Student: The target is a bacterial transposase family protein: MGTRLPRHLVDYARFELDVGVRCARCDRLAVFDPADVLKHFTAKRWPTTIPLTPEPFRCRCGSREVRTVAVPVVLRPQPLPAPRLLLTPIYTQEPRR

The starting design is a 63-residue minibinder: SDKRRAIYDFLFDEGRFLVEKYGKEEGIRIARKEFSKIEKNVSEENKEVVREAFRDFLAWANS

The predicted pose of the binder on its target:
Amino acid sequence: MGTRLPRHLVDYARFELDVGVRCARCDRLAVFDPADVLKHFTAKRWPTTIPLTPEPFRCRCGSREVRTVAVPVVLRPQPLPAPRLLLTPIYTQEPRR
Amino acid sequence: SDKRRAIYDFLFDEGRFLVEKYGKEEGIRIARKEFSKIEKNVSEENKEVVREAFRDFLAWANS
């Protein structure tokens, strides 16, 4: 069978995927370490099933219209060594237009 | 492998989304730029799957 699609935040690390958050308005992509997302959602008592609530995800353009994208870890531009204390993307992709 | 397939599926779906959002010509134009950038930046062992995904995406977009 093909690639397993994550149904839950815990699947991401196991499948070697990052949590991508794509803005529907401007097409910016913010990519998060799934462990950071899981910790944040658990602390907020939000559901950890996909799709995720957009509540913590606001695009720089001001939009909350976002969708989750499973982004393979191998696409990270470089290793990211430092742990993060707040929900912060590990990298972003500028709007593709 | 699962890793190779995950890269392929991500790229194909992103390309398809671009065509759906921006139309065939503009979607292909954007996808070509992004796939080329990704190909340049991934390790050598992953460049082939990026090329394969783009080729299959183009075939799909032009069908």
């Amino acid at each position: 069978m093909g690639t397993r699609l994550p149904r839950h935040l815990v699947d991401y690390a196991r499948f070697e995927l990052d949590v991508g958050v794509r803005c529907a308005r401007c097409d910016r992509l913010a990519v998060f370490d799934p462990a950071d997302v899981l910790k944040h959602f658990t602390a907020k008592r939000w559901p950890t099933t996909i799709p995720l609530t957009p509540e913590p995800f606001r695009c720089r353009c001001g939009s909350r219209e976002v969708r989750t994208v499973a982004v393979p870890v191998v696409l990270r531009p470089q290793p990211l060594p430092a742990p993060r204390l707040l929900l912060t993307p590990i990298y972003t992709q500028e709007p593709r237009r | 492998s699962d890793k190779r397939r995950a890269i392929y599926d991500f790229l194909f779906d992103e390309g398809r989304f671009l065509v759906e959002k921006y139309g065939k010509e503009e979607g292909i134009r954007i996808a070509r730029k992004e796939f080329s950038k990704i190909e340049k930046n991934v390790s050598e062992e992953n460049k082939e799957v990026v090329r394969e995904a783009f080729r299959d995406f183009l075939a799909w977009a032009n069908s």

What does the site look like?

Tutor: The binder's first helix lays I7 and F10 against a hydrophobic patch formed by target V69, V71, P72 and L75. Further along, binder E14 forms salt bridges with target R22, R67 and R96, while the second helix meets the target's tail, from Q93 to R97. All structures here are modelled, and the effects on binding are predicted by scoring them, not measured.

Student: The first mutant is K21R. Binder K21 hydrogen-bonds to the backbone of target A24. What does arginine do?

Tutor: It gives a better predicted binder, which becomes the parent, the design that further substitutions build on. R21 hydrogen-bonds to the backbone of target R25 as well as A24. Its broad guanidinium group probably spans this loop more readily than lysine's amine.

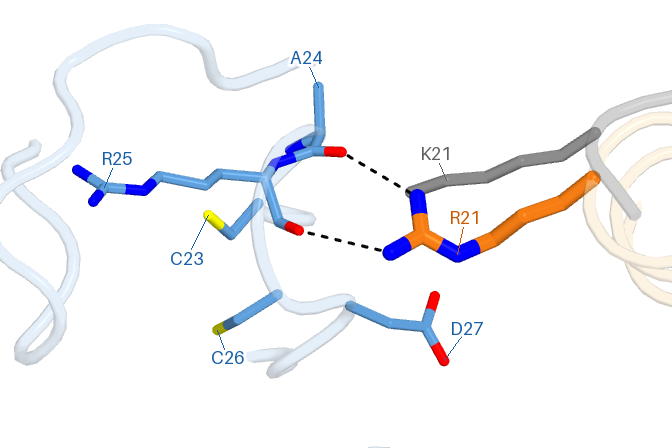
Binder K21R beside target A24, R25 and D27, with the old side chain gray, the new one orange and target residues blue. Throughout, dashed lines are the polar contacts of just the one model drawn; some don't hold up in repeat predictions, and the text doesn't count them.

Student: What about K3M+K37R? In the parent, K3 lies against target E16 and forms a salt bridge with it, while K37 has no lasting contact.

Tutor: This mutant is superior by the score, and both substitutions carry forward. M3 stays against target E16 and also reaches P72 and V74, whereas R37 only grazes target Q93. Methionine plausibly extends the hydrophobic contact, though neither substitution can be credited alone.

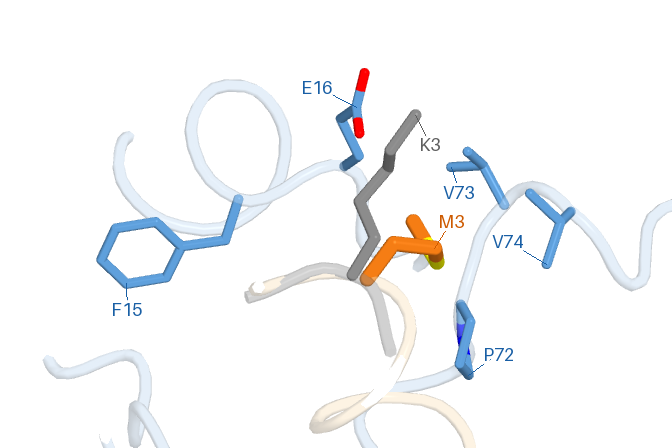
Binder K3M with target E16, P72 and V74.

Student: In F10V+F17R, F10 gives up its ring on the hydrophobic patch, and F17 its ring against target R67. What follows?

Tutor: A far poorer predicted binder, so the parent stays. Of the patch, V10 reaches only P72. R17 pairs with target D27 but sits near the positive charge of target R22. The binder shifts, and its M3 and I7 lose target P72. An underfilled patch and charge repulsion could both contribute.

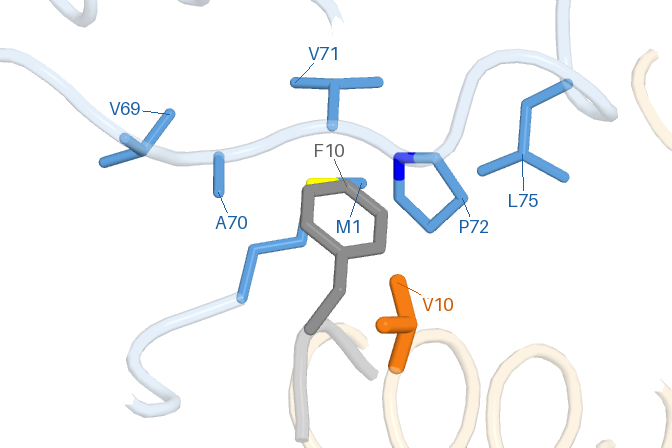
Binder F10V with target V69, V71, P72 and L75.

Student: How does D9Y+R37G fare? D9 has no steady partner on the target, and R37 just brushes target Q93.

Tutor: It is inferior by the score and is dropped. Neither new residue holds a target contact, so the interface offers little explanation. Glycine may destabilize the binder's second helix.

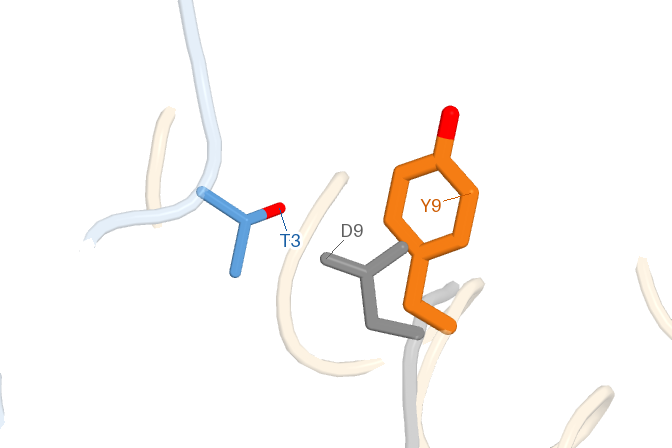
Binder D9Y near target T3.

Student: Take M3F+R21Y. M3 rests on target E16, P72 and V74, and R21 bonds to the backbone of target A24 and R25.

Tutor: By the score, that mutant is far inferior to the parent. It cannot be placed on the target reliably, so there are no new contacts to interpret. Rigid rings may fit badly where flexible side chains sit, but that is conjecture.

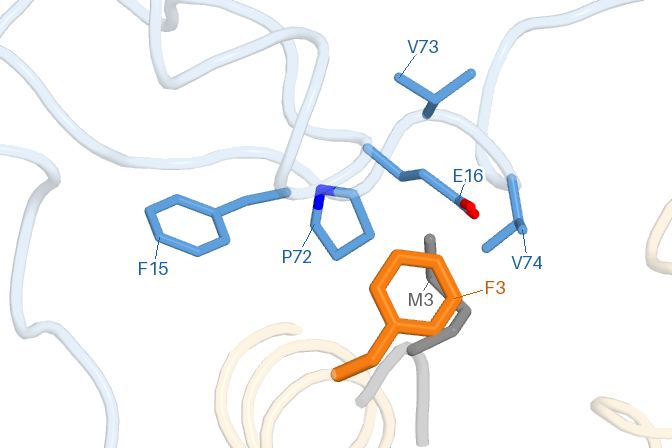
Binder M3F with target E16, P72 and V74.

Student: And L18M+K33R? L18 leans on target R96, which K33 touches only lightly.

Tutor: The pair makes a better predicted binder and is the new parent. M18 has no steady contact, but R33 hydrogen-bonds to the backbone of target P95 and lies along R97. Binder F17 now meets target R22 and D27, and binder R21 settles against D27 while losing its bond to target A24. Binder E14 loses its salt bridges to target R67 and R96. The benefit may come from the hold on the tail, the rearrangement, or both.

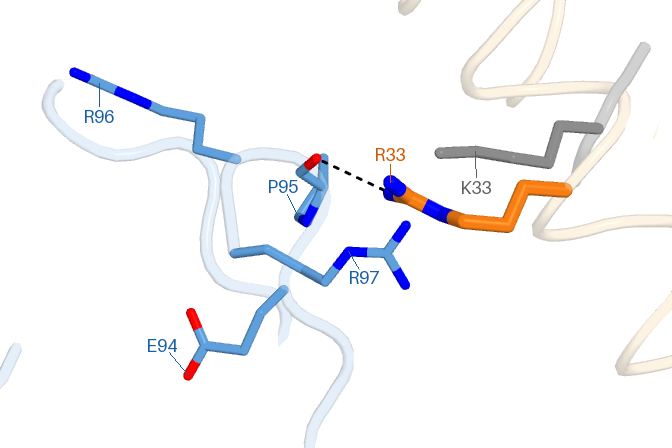
Binder K33R with target P95, R96 and R97.

Student: What happens with E14N+E34Y? E14 now forms a salt bridge with target R22, and E34 skims target Q93.

Tutor: The result is a much poorer predicted binder. N14 still hydrogen-bonds to target R22, and Y34 rests against target Q93 with a hydrogen bond. These neutral contacts probably fail to replace the charge pair, although Y34 could carry its own cost.

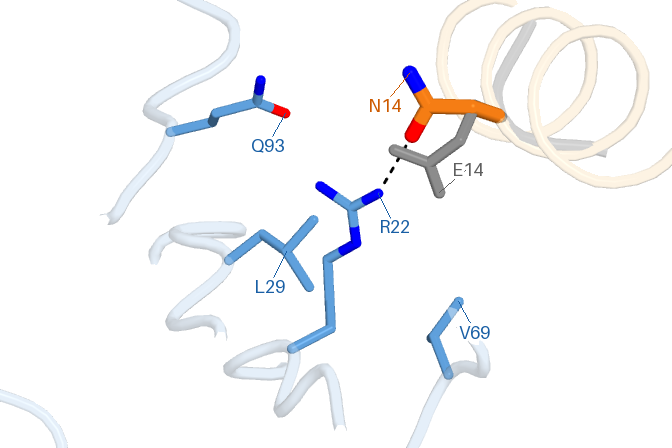
Binder E14N with target R22, L29, V69 and Q93.

Student: Y22T comes alone. Binder Y22 hydrogen-bonds to target D27 and nestles against D27, P95 and R96. How does threonine compare?

Tutor: It is far inferior by the score. T22 scarcely reaches target R96, and binder I30 loses target P95. Here the effect belongs to a single position. Threonine keeps a hydroxyl, but apparently lacks the reach and surface to link target D27 with the tail.

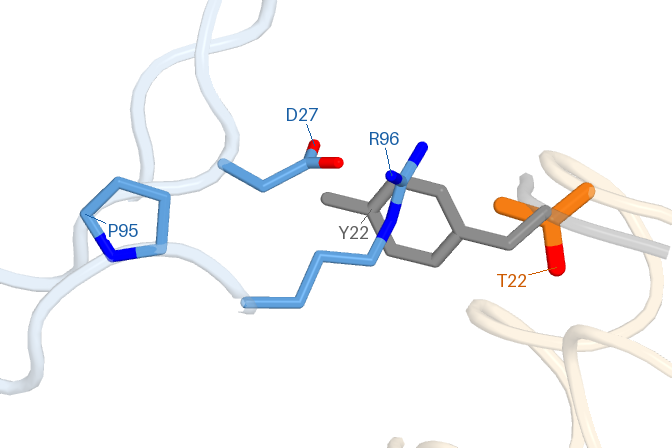
Binder Y22T with target D27, P95 and R96.

Student: Next is E14W+R21Q. E14 pairs with target R22. R21 bonds to the backbone of target R25 and forms a salt bridge with D27, though it lies near the target's positive R96.

Tutor: This is a far poorer predicted binder than the parent, and its position on the target is too uncertain to read. Both substitutions remove a charge that has a partner across the interface, which is a plausible cause.

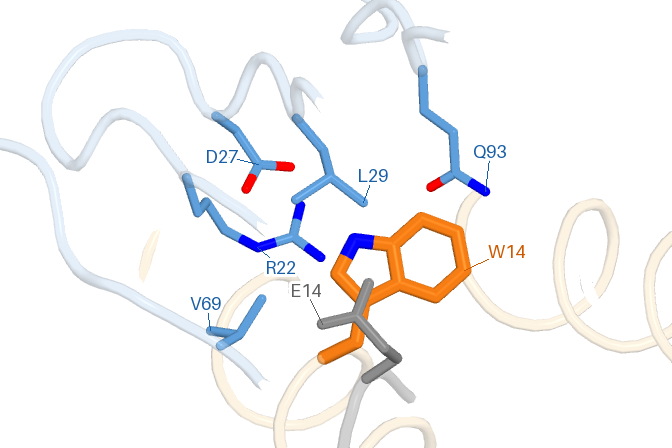
Binder E14W with target R22, D27, L29 and V69.

Student: What of F10W+E14V? F10 covers target V69, V71, P72 and L75, and E14 has its bridge to target R22.

Tutor: The score puts it far below the parent. W10 keeps most of the patch but trades target V69 for L29, and V14 merely grazes target Q93. Binder I7 loses target P72, and binder D2 its salt bridge to target R4. The larger ring may displace the helix, but the missing charge could matter as much.

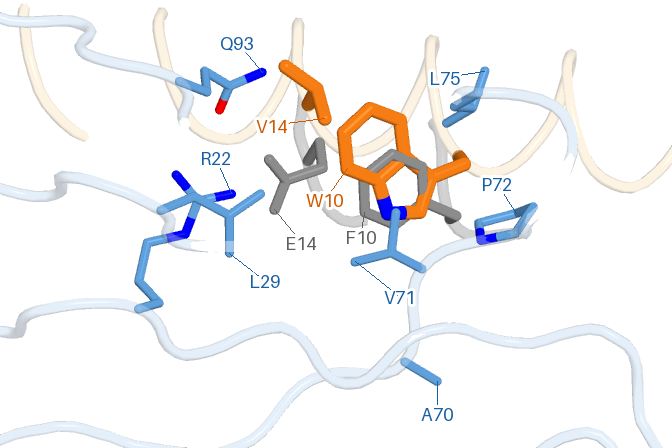
Binder F10W+E14V with target R22, L29, V71, P72, L75 and Q93.

Student: Binder A6 makes only glancing contact with target T3 and P72. What does A6L do?

Tutor: It is about level by the score, so the parent keeps alanine. L6 rests on target T3 and L17, while the bridge between binder D2 and target R4 disappears. The gain and loss may cancel.

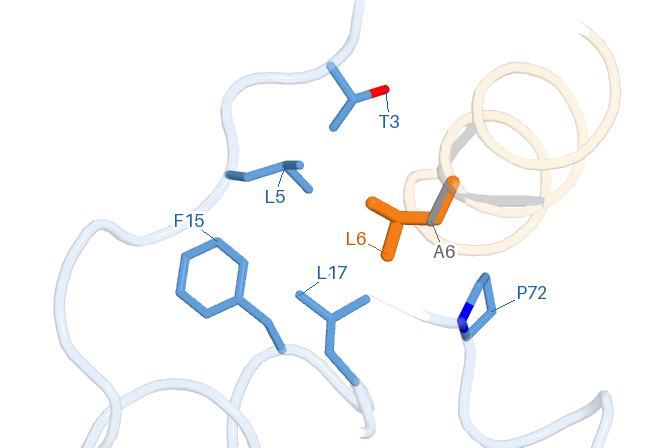
Binder A6L with target T3, L17 and P72.

Student: Consider R21D+N46H. R21 holds target R25 and D27, and N46, in the third helix, brushes target V74.

Tutor: That makes a poorer predicted binder. H46 sits against target V74, but D21 has no stable contact, and binder F17 and Y22 no longer pack against target D27. Aspartate is probably too short to reach the loop, and D27 may repel it.

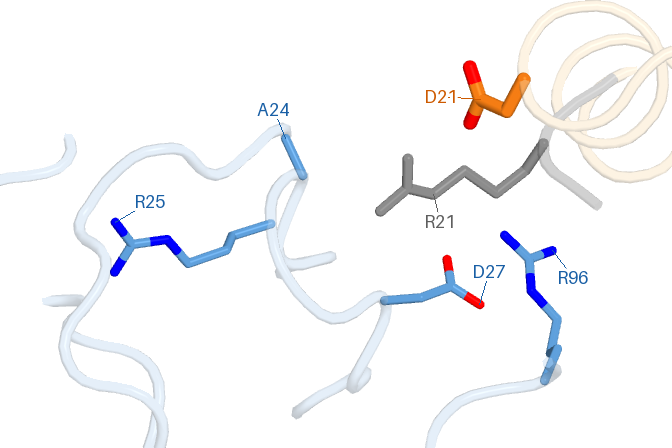
Binder R21D with target A24, R25, D27 and R96.

Student: How about Y22D+N46R? Y22 lies against target D27, P95 and R96, while N46 hardly meets target V74.

Tutor: It is inferior to the parent by the score. D22 finds a salt bridge with target R97, and R46 remains marginal at target V74. Binder F17 loses target R22 and D27, and binder R21 its backbone bond to target R25. The new charge pair seems insufficient to replace the arrangement around the tyrosine.

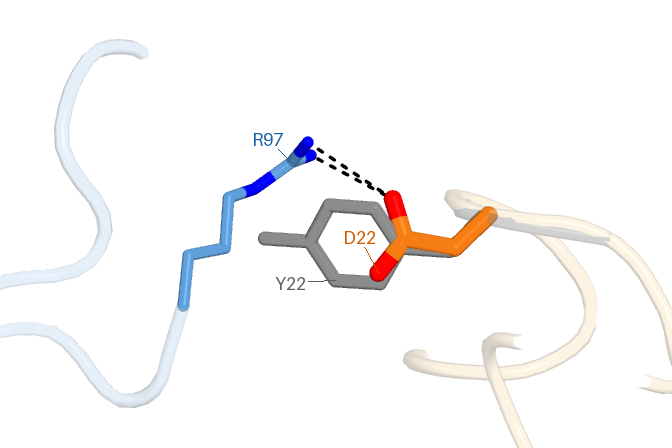
Binder Y22D near target R97, with the old binder laid onto the new pose.

Student: R21V+R33D changes the arginine at target R25 and D27, and the one at target P95 and R97. What is the outcome?

Tutor: A much poorer predicted binder. V21 makes no lasting contact, and although D33 pairs with target R96, binder Y22 and I30 both lose target P95. Binder F10 also loses target V69. Neither new side chain can donate a hydrogen bond to the target's backbone, which may explain the drop.

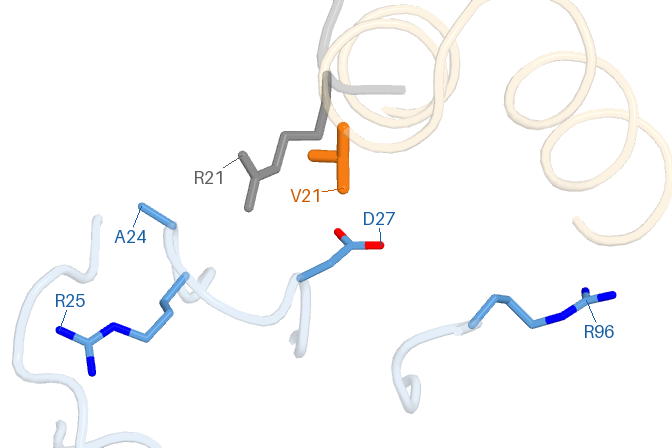
Binder R21V with target A24, R25, D27 and R96.

Student: And M3F+F10Y? M3 currently touches target E16 and V74, and F10 sits on the hydrophobic patch.

Tutor: By the score, this mutant is far inferior. F3 lies against target F15 and E16, and Y10 keeps the same partners as phenylalanine. Binder D2 loses target R4, and binder F17 loses target R22 and D27. Burying a hydroxyl may be costly, or the ring at position 3 may nudge the helix; the contacts cannot separate these.

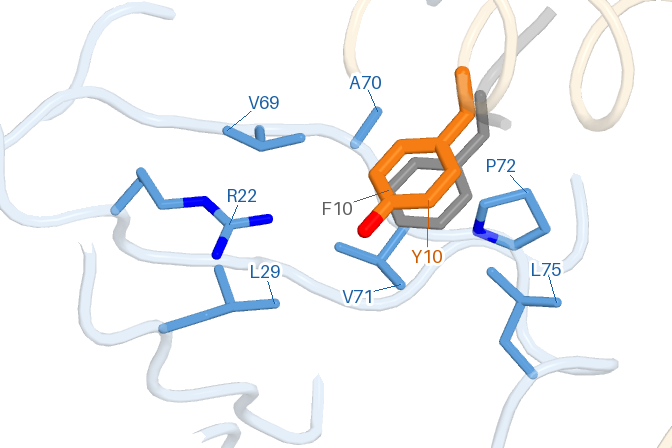
Binder F10Y with target V69, V71, P72 and L75.

Student: What does R5K+R33V give? R5 grazes target G2 and T3, while R33 bonds to the backbone of target P95 and lies along R97.

Tutor: It is a poorer predicted binder. Neither K5 nor V33 keeps a steady contact, and binder R21 loses its bridge to target D27. Binder E14 regains target R67 and R96, so extra salt bridges need not mean improvement. Losing R33's hold on the tail is the likelier cause, though it is not isolated.

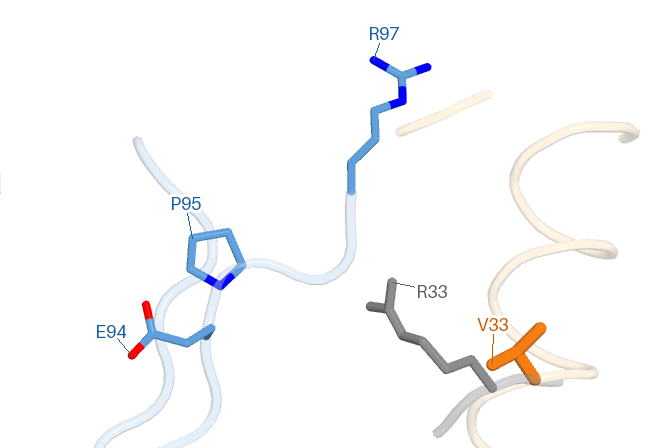
Binder R33V with target E94, P95 and R97.

Student: Which design is best overall?

Tutor: The one carrying K3M+L18M+K21R+K33R+K37R, a far better predicted binder than the start, with a confidently modelled interface: SDMRRAIYDFLFDEGRFMVERYGKEEGIRIARREFSRIEKNVSEENKEVVREAFRDFLAWANS

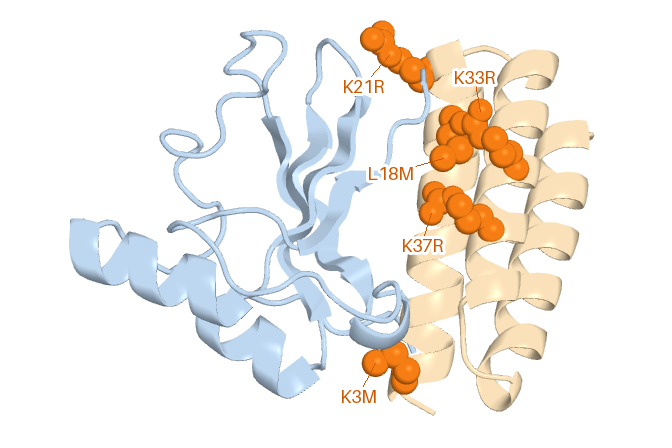
The final complex, with the target pale blue, the binder pale orange and side chains that differ from the start as orange spheres.

Student: So what does this target want from a binder?

Tutor: The predictions favor nonpolar side chains on the patch from target V69 to L75: binder M3, I7 and F10. They also favor an acid at binder position 14 facing target R22, with binder F17 packed alongside. Binder R21 supplies a long, positive hydrogen-bond donor for target R25's backbone and for D27. Binder Y22 links D27 to the target's tail, where binder I30 and R33 meet P95. The evidence is cleanest for positions 21 and 22, which are each changed alone.

The predictions disfavor shortening binder R21, Y22 or R33, neutralizing E14, putting phenylalanine at position 3, or replacing F10 with something smaller, bulkier or more polar, though most of these lessons rest on paired substitutions. Adding acids simply because the target is rich in arginine is also best avoided when they displace side chains that already pack well or bond to its backbone.